The target is an anti-sigma factor antagonist from the bacterial family Desulfovibrionaceae. Its binding site is a mostly helical surface with an adjoining loop, and the binder is a 74-residue miniprotein.

Target sequence: MEKLTLTHVGNALMLRYVGEITLEITGDLKRRLDAELDGNSVGTVVIDLSDVTFMDSSGIGFLVSVNTRMRSAGRSFYLYRLSKPVEKTLGLVQLLQFFQILADETALAAVCA

Starting binder: SNAKERFLSSIKEAFEKKFSGEEAERLFEKLKELVDKEEYSEKEYEYLEEPIKVIVERQKNPEKVAEILSQIFQ

Folding the sequences together gives this model.
């Protein structure tokens, strides 16, 4: 089973990761995301974090960097379905309000349309 | 670039408010090294200011701040 899934839906790129987000993984995530963004016209990135079991400070930096890249280019960035560990990690550093977080499938469908 | 200098000045003030003079200086030198590795757009500096200030205000450990900054500017 692939731990990382990248799927294009219309103008959106959906990234889903399963497992632990640590320093080793963020480098790979960045490289694969960059390749898709450089090769395609992508207006929106959505990251599904529902099956992320752990995230450390490397993951925080990664999410901030992707959000910055998308927003600075006039594009959109969303998080979708935060697992409890991710929610706790982002909450402890008080960055939950910084990200645009999609709560359900209806909200997700609206940004991928 | 105005955005880069405004960003650096703003984050330096946040470091100085939160940490000792020596620790704040070390963090600022690290930040300058990180942002000088590549060219970042003025918009990128504008979007990074707030989340970095929040991170600085909430982290008690300057080493954690440096670690997060290294991942942001990777």
């Amino acid at each position: 089973m692939e731990k990382l899934t990248l799927t294009h839906v219309g103008n959106a790129l959906m990234l889903r990761y399963v497992g632990e987000i640590t320093l080793e993984i963020t480098g790979d995530l960045k490289r694969r995301l960059d390749a898709e963004l450089d090769g395609n016209s992508v207006g929106t990135v959505v990251i599904d974090l529902s099956d992320v079991t752990f995230m450390d400070s490397s993951g925080i930096g990664f999410l901030v960097s992707v959000n910055t890249r998308m927003r600075s280019a006039g594009r959109s960035f969303y998080l979708y379905r935060l697992s409890k560990p991710v929610e706790k990690t982002l909450g402890l550093v008080q960055l939950l309000q910084f990200f645009q977080i999609l709560a359900d499938e209806t909200a997700l469908a609206a940004v991928c349309a | 670039s105005n955005a880069k200098e405004r960003f650096l000045s703003s984050i330096k003030e946040a470091f100085e408010k939160k940490f000792s003079g020596e620790e704040a200086e070390r963090l600022f030198e690290k930040l300058k090294e990180l942002v000088d590795k590549e060219e970042y757009s003025e918009k990128e500096y504008e979007y990074l200011e707030e989340p970095i200030k929040v991170i600085v205000e909430r982290q008690k450990n300057p080493e954690k701040v440096a670690e997060i900054l290294s991942q942001i500017f990777q």

The site combines nonpolar target residues, including I60, V64, L95 and F98, with polar ones such as T26, S57, T68 and Q94. The binder's helix 3 runs from target S72 across V64 to the loop at Q94, while its helix 4 lies over target S57 and G61. All structures and binding changes described here are computed predictions, not experimental observations.

## Mutant 1: S41N+P51K

S41N+P51K is strongly disfavored by the calculation. Binder S41 is a loop residue with no lasting target contact, whereas P51, in helix 3, rests against target V64 and F98. The mutant has no reliable bound pose. A long, charged lysine on that nonpolar patch is the likelier cause, although neither mutation is tested alone.

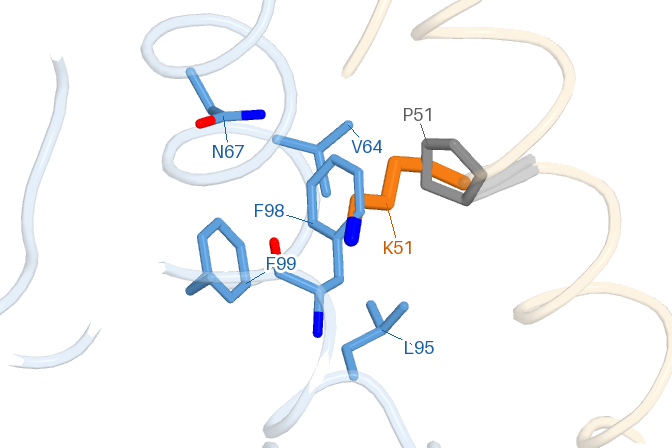
P51K overlaid on the earlier pose near target V64, L95 and F98, with the old side chain gray, the new one orange and target residues blue. In every panel, a dashed line is a polar contact in that particular model; some don't hold up in repeat predictions, and the text doesn't count them.

## Mutant 2: K43Q+V54L+I55V

K43Q+V54L+I55V comes out behind in the prediction. The binder shifts its pose, and in helix 3, Q43 grazes target L23 where K43 lay against S72. Binder L54 meets target L95 and F98 instead of Q94 and L95, while the smaller V55 still touches L95. These simultaneous changes leave no clear culprit.

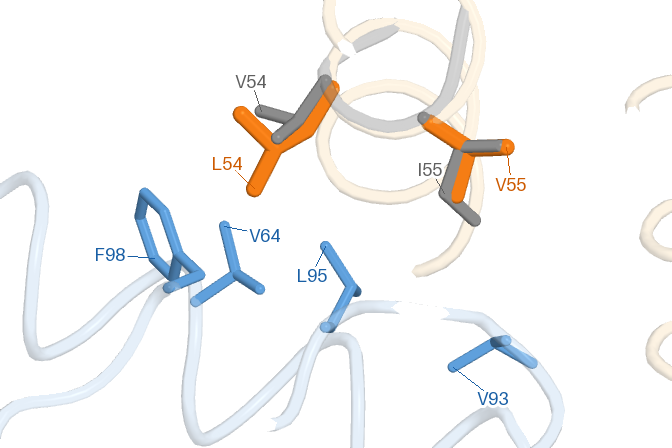
V54L and I55V near target V64, V93, L95 and F98, with the old binder overlaid on the new pose.

## Mutant 3: K43M+E44R+R58K

With K43M+E44R+R58K, the binder is much less likely to bind, by the model. In helix 3, K43 originally touches target S72, E44 touches T68, and R58 lies against V93 and Q94, hydrogen bonding to the latter. No dependable pose remains. Reversing the charge at 44 or losing arginine's broad hydrogen-bonding tip at 58 could contribute.

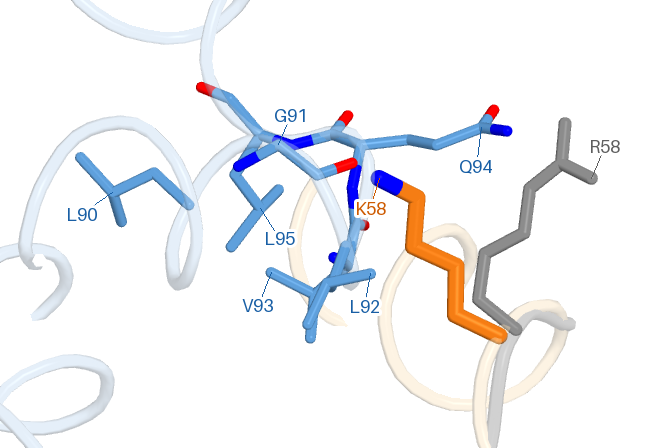
R58K overlaid on the earlier pose beside target L92, V93, Q94 and L95.

## Mutant 4: V35A+E50F

V35A+E50F is expected to help. Binder position 35, in helix 2, has no steady contact before or after. In helix 3, E50 also has none, but F50 reaches target F98. Pairing two aromatic rings plausibly explains the gain, though V35A may contribute. Both mutations carry forward into the best design so far.

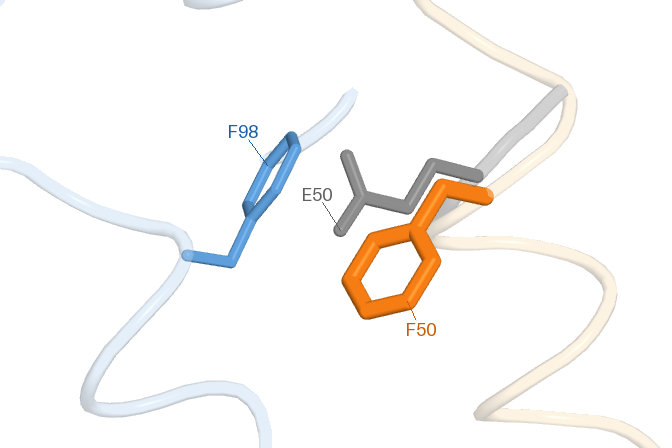
E50F beside target F98.

## Mutant 5: P51V+R58H+Q71F

The predicted effect of P51V+R58H+Q71F is strongly negative. The mutations replace the binder's proline on target V64 and F98, its arginine on V93 and Q94, and its helix 4 glutamine, which hydrogen bonds to T26. The model cannot place this mutant with confidence, and any of the three might be responsible.

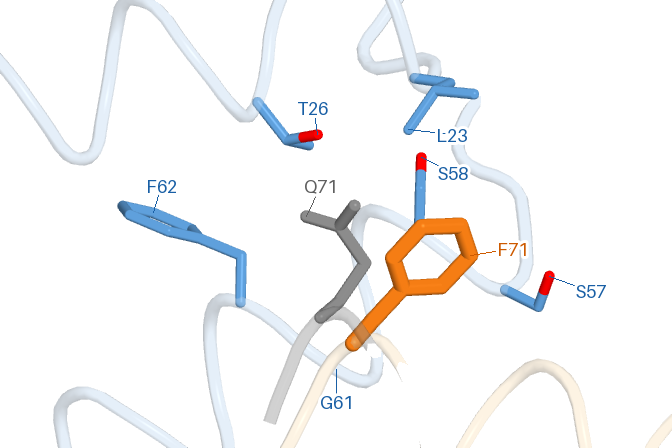
Q71F with target L23, T26, S57, S58, G61 and F62.

## Mutant 6: Y47D

Y47D is expected to hurt. The tyrosine in binder helix 3 lies against target R71 and S72, but aspartate only brushes F98, and binder F50 loses its own contact with F98. Although a negative charge might seem a good match for target R71, the broad ring apparently serves better than a short carboxylate.

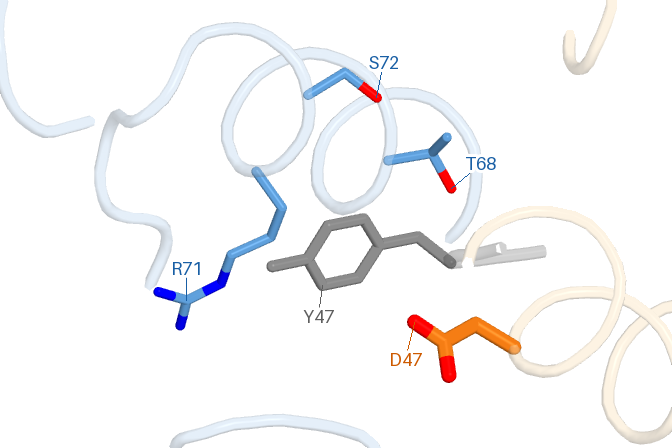
Y47D near target T68, R71 and S72.

## Mutant 7: I68K

I68K falls far behind in the prediction. Binder I68, in helix 4, sits against target S57, and with lysine there is no convincing pose. The compact, nonpolar isoleucine probably fits a close junction where a charged amine would be poorly solvated.

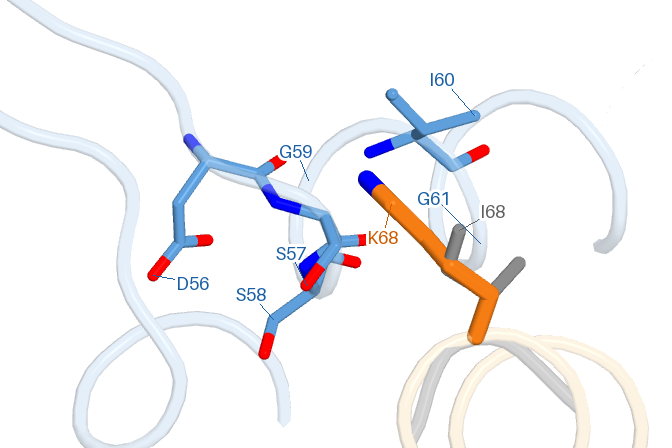
I68K overlaid on the earlier pose near target S57, S58, I60 and G61.

## Mutant 8: P51R+K64A+I72S

The calculation heavily disfavors P51R+K64A+I72S. Beforehand, binder K64 in helix 4 only skims target S57, while P51 covers V64 and F98, and I72 covers G61 and V64. The mutant yields no trustworthy pose. Putting polar side chains at both contacts with target V64 is a plausible, though unisolated, cause.

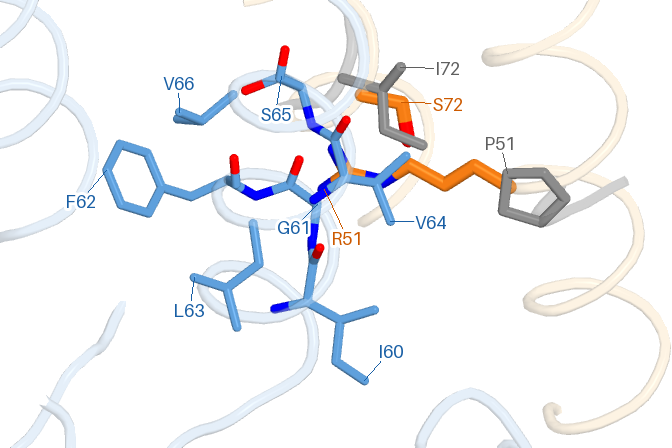
P51R and I72S overlaid on the earlier pose near target I60, G61, V64 and S65.

## Mutant 9: V54I

V54I makes essentially no difference to the prediction. Isoleucine at this helix 3 position touches target Q94 and L95 just as valine does, so the extra carbon seems to find nothing new. The best design so far keeps valine.

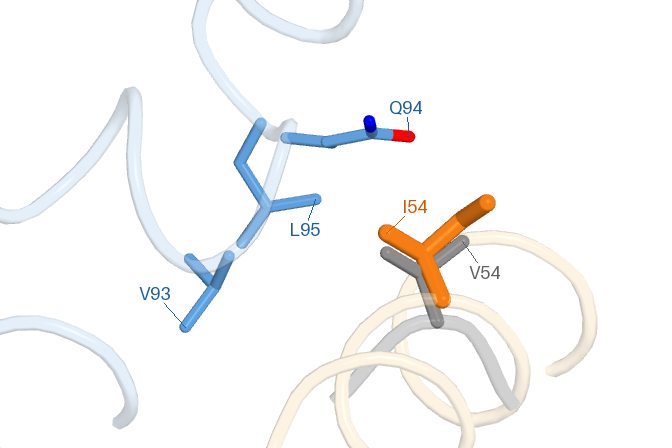
V54I beside target V93, Q94 and L95.

## Mutant 10: E44H+F50V+V54L

E44H+F50V+V54L is strongly favored by the calculation. Binder H44 keeps the contact with target T68, L54 stays on Q94 and L95, and V50 gives up the contact with F98. Elsewhere, binder I68 gains target I60, and binder E67 loses a hydrogen bond to S58.

These contacts do not readily explain so large a gain, and no single mutation can be credited. They do show that the aromatic pairing with target F98 is dispensable here. V54L also appeared in the disfavored mutant 2, so its companions and background matter. All three mutations enter the best design so far.

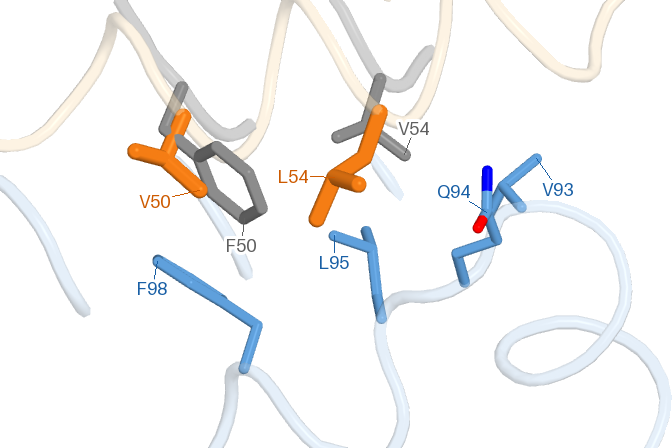
V54L and F50V near target V93, Q94, L95 and F98.

## Mutant 11: Q71R

Q71R makes the binder far less likely to bind, by the model. Binder Q71 hydrogen bonds to target T26 and lies against S58 and G61, whereas the arginine mutant has no reliable pose. In this background, the longer, charged side chain may be hard to accommodate.

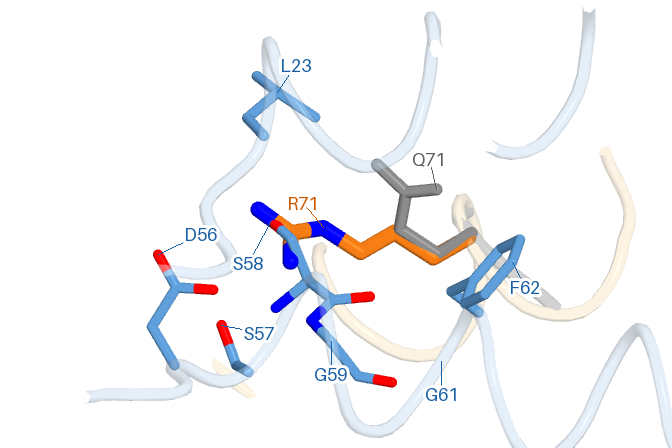
Q71R overlaid on the earlier pose near target L23, S58, G61 and F62.

## Mutant 12: Y47K+L48S+R58S

Y47K+L48S+R58S is expected to hurt badly. It removes helix 3 side chains that cover target R71 and S72 (binder Y47), T68 (binder L48), and L92 through Q94 (binder R58). The model finds no credible pose, perhaps because both ends of the helix's contact strip lose packing at once.

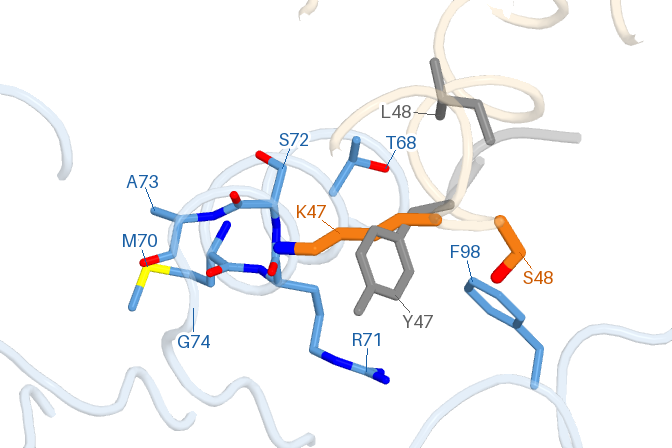
Y47K and L48S overlaid on the earlier pose near target T68, R71, S72 and F98.

## Mutant 13: Q71F

For Q71F, the predicted effect is sharply negative. The binder adopts a different pose, with F71 against target T89, L92 and V93, away from the glutamine's partners T26, S58 and G61. A bulky ring unable to hydrogen bond to T26 seems ill suited to the original spot. This mutation may also account for much of the loss in mutant 5.

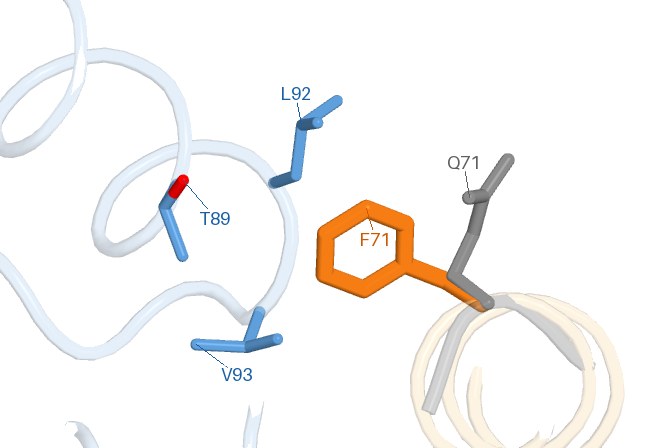
Q71F near target T89, L92 and V93, with the old binder overlaid on the new pose.

## Mutant 14: L54R

L54R comes out ahead in the prediction. Binder R54 retains leucine's contacts with target Q94 and L95 and adds a hydrogen bond to the Q94 backbone. Binder R58 also gains a hydrogen bond to the target L92 backbone, and the backbone of binder I72 gains one to S65, while binder I68 loses touch with I60.

Arginine probably suits this loop because its carbon chain can pack while its tip reaches an exposed carbonyl, which valine, isoleucine and leucine cannot bond to. The mutation joins the best design so far.

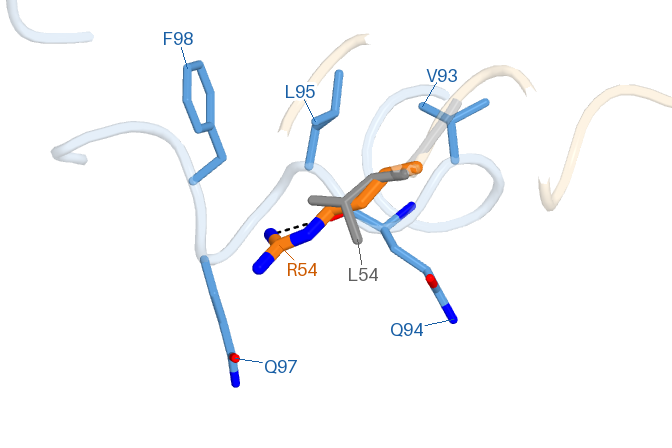
L54R beside target V93, Q94, L95 and F98.

## Mutant 15: Q71R

Q71R, now made alongside L54R, leaves the prediction about level. The binder's new arginine touches target L23, S58 and G61, but the hydrogen bond to T26 disappears, as does the one from binder I72 to S65.

The same mutation was very costly in mutant 11, which differs only at position 54. Firmer anchoring by binder R54 may be what makes it tolerable. With no gain, glutamine stays.

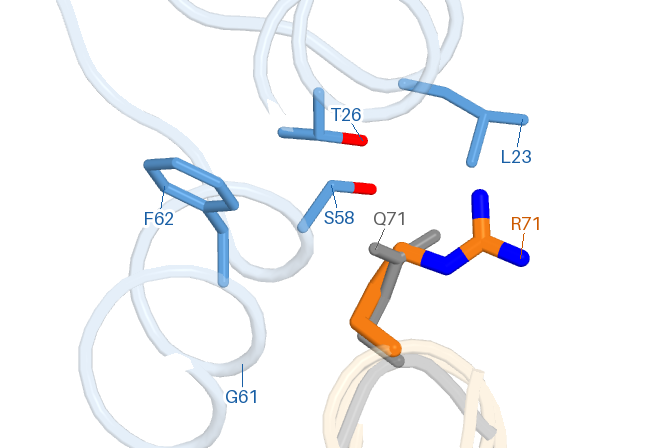
Q71R near target L23, T26, S58, G61 and F62.

## Mutant 16: E39N+R58I

The calculation puts E39N+R58I far behind. Binder position 39, in a loop, has no steady target contact in either form. At 58, arginine lies along target L92, V93 and Q94 and hydrogen bonds to the L92 backbone, whereas isoleucine touches only V93. Binder E67 also loses its hydrogen bond to target S57. The shorter, nonpolar residue at 58 is the likely cause, though it is not tested alone.

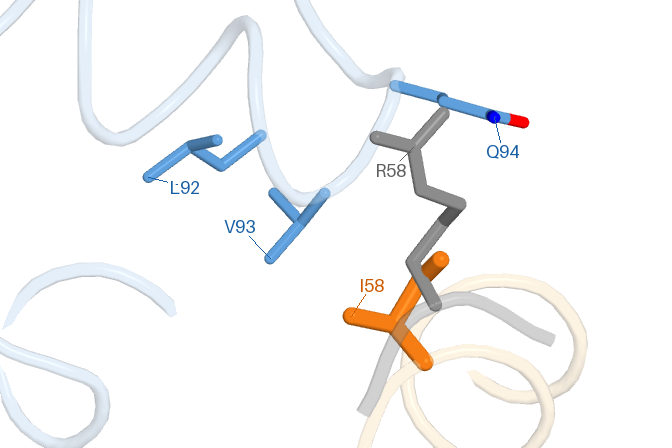
R58I beside target L92, V93 and Q94.

## Mutant 17: I72F

I72F has a negative predicted effect. In helix 4, phenylalanine still covers target G61 and V64, but the backbone hydrogen bond to S65 is gone. Helix 3 readjusts too: binder Y47 gains target T68 and P51 gains L95, while R54 loses its hydrogen bond to Q94, I55 loses L95, and R58 loses Q94. The larger ring may nudge the binder out of its fit with the target loop.

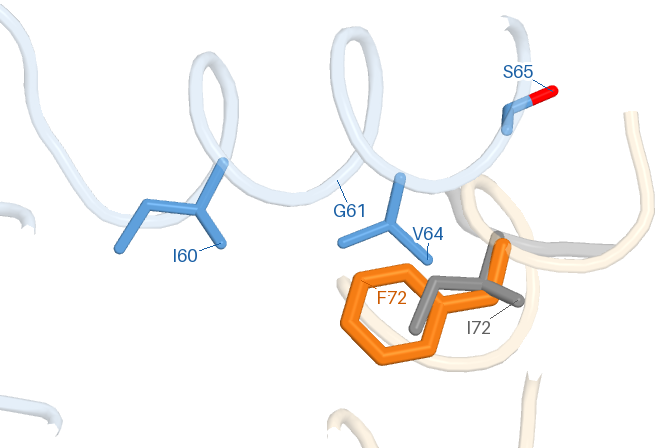
I72F near target I60, G61, V64 and S65.

## The resulting design

The best design overall is mutant 14, which differs from the start by V35A+E44H+E50V+V54R. It comes out far ahead of the starting binder in the prediction, with a confidently modelled interface.

Final binder: SNAKERFLSSIKEAFEKKFSGEEAERLFEKLKELADKEEYSEKHYEYLEVPIKRIVERQKNPEKVAEILSQIFQ

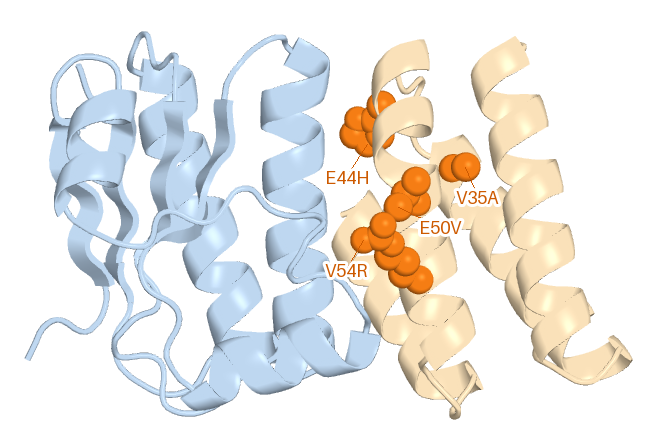
The whole final complex, with the target pale blue, the binder pale orange and the side chains that differ from the start as orange spheres.

## What this target wants

At the target's L92 to L95 stretch, the predictions favor arginines at binder positions 54 and 58, which combine packing with hydrogen bonds to the backbone. The benefit at 54 is shown by a single mutation. Every mutant replacing R58 fares much worse, though each carries other changes.

In the center, the predictions favor compact nonpolar binder residues: P51 on target V64 and F98, I68 against S57, and I72 on G61 and V64, with I55 covering I60 and L95. Lysine at 68 and phenylalanine at 72 are disfavored, and charges at 51 look risky, although the evidence there comes only from combinations.

Around this center, the model prefers binder Y47 to aspartate against target R71 and S72, and binder H44 and L48 cover T68 in the best design. Binder Q71 supplies a neutral hydrogen-bonding partner for target T26. Phenylalanine there is strongly disfavored, and arginine is at best tolerated, depending on the rest of the binder.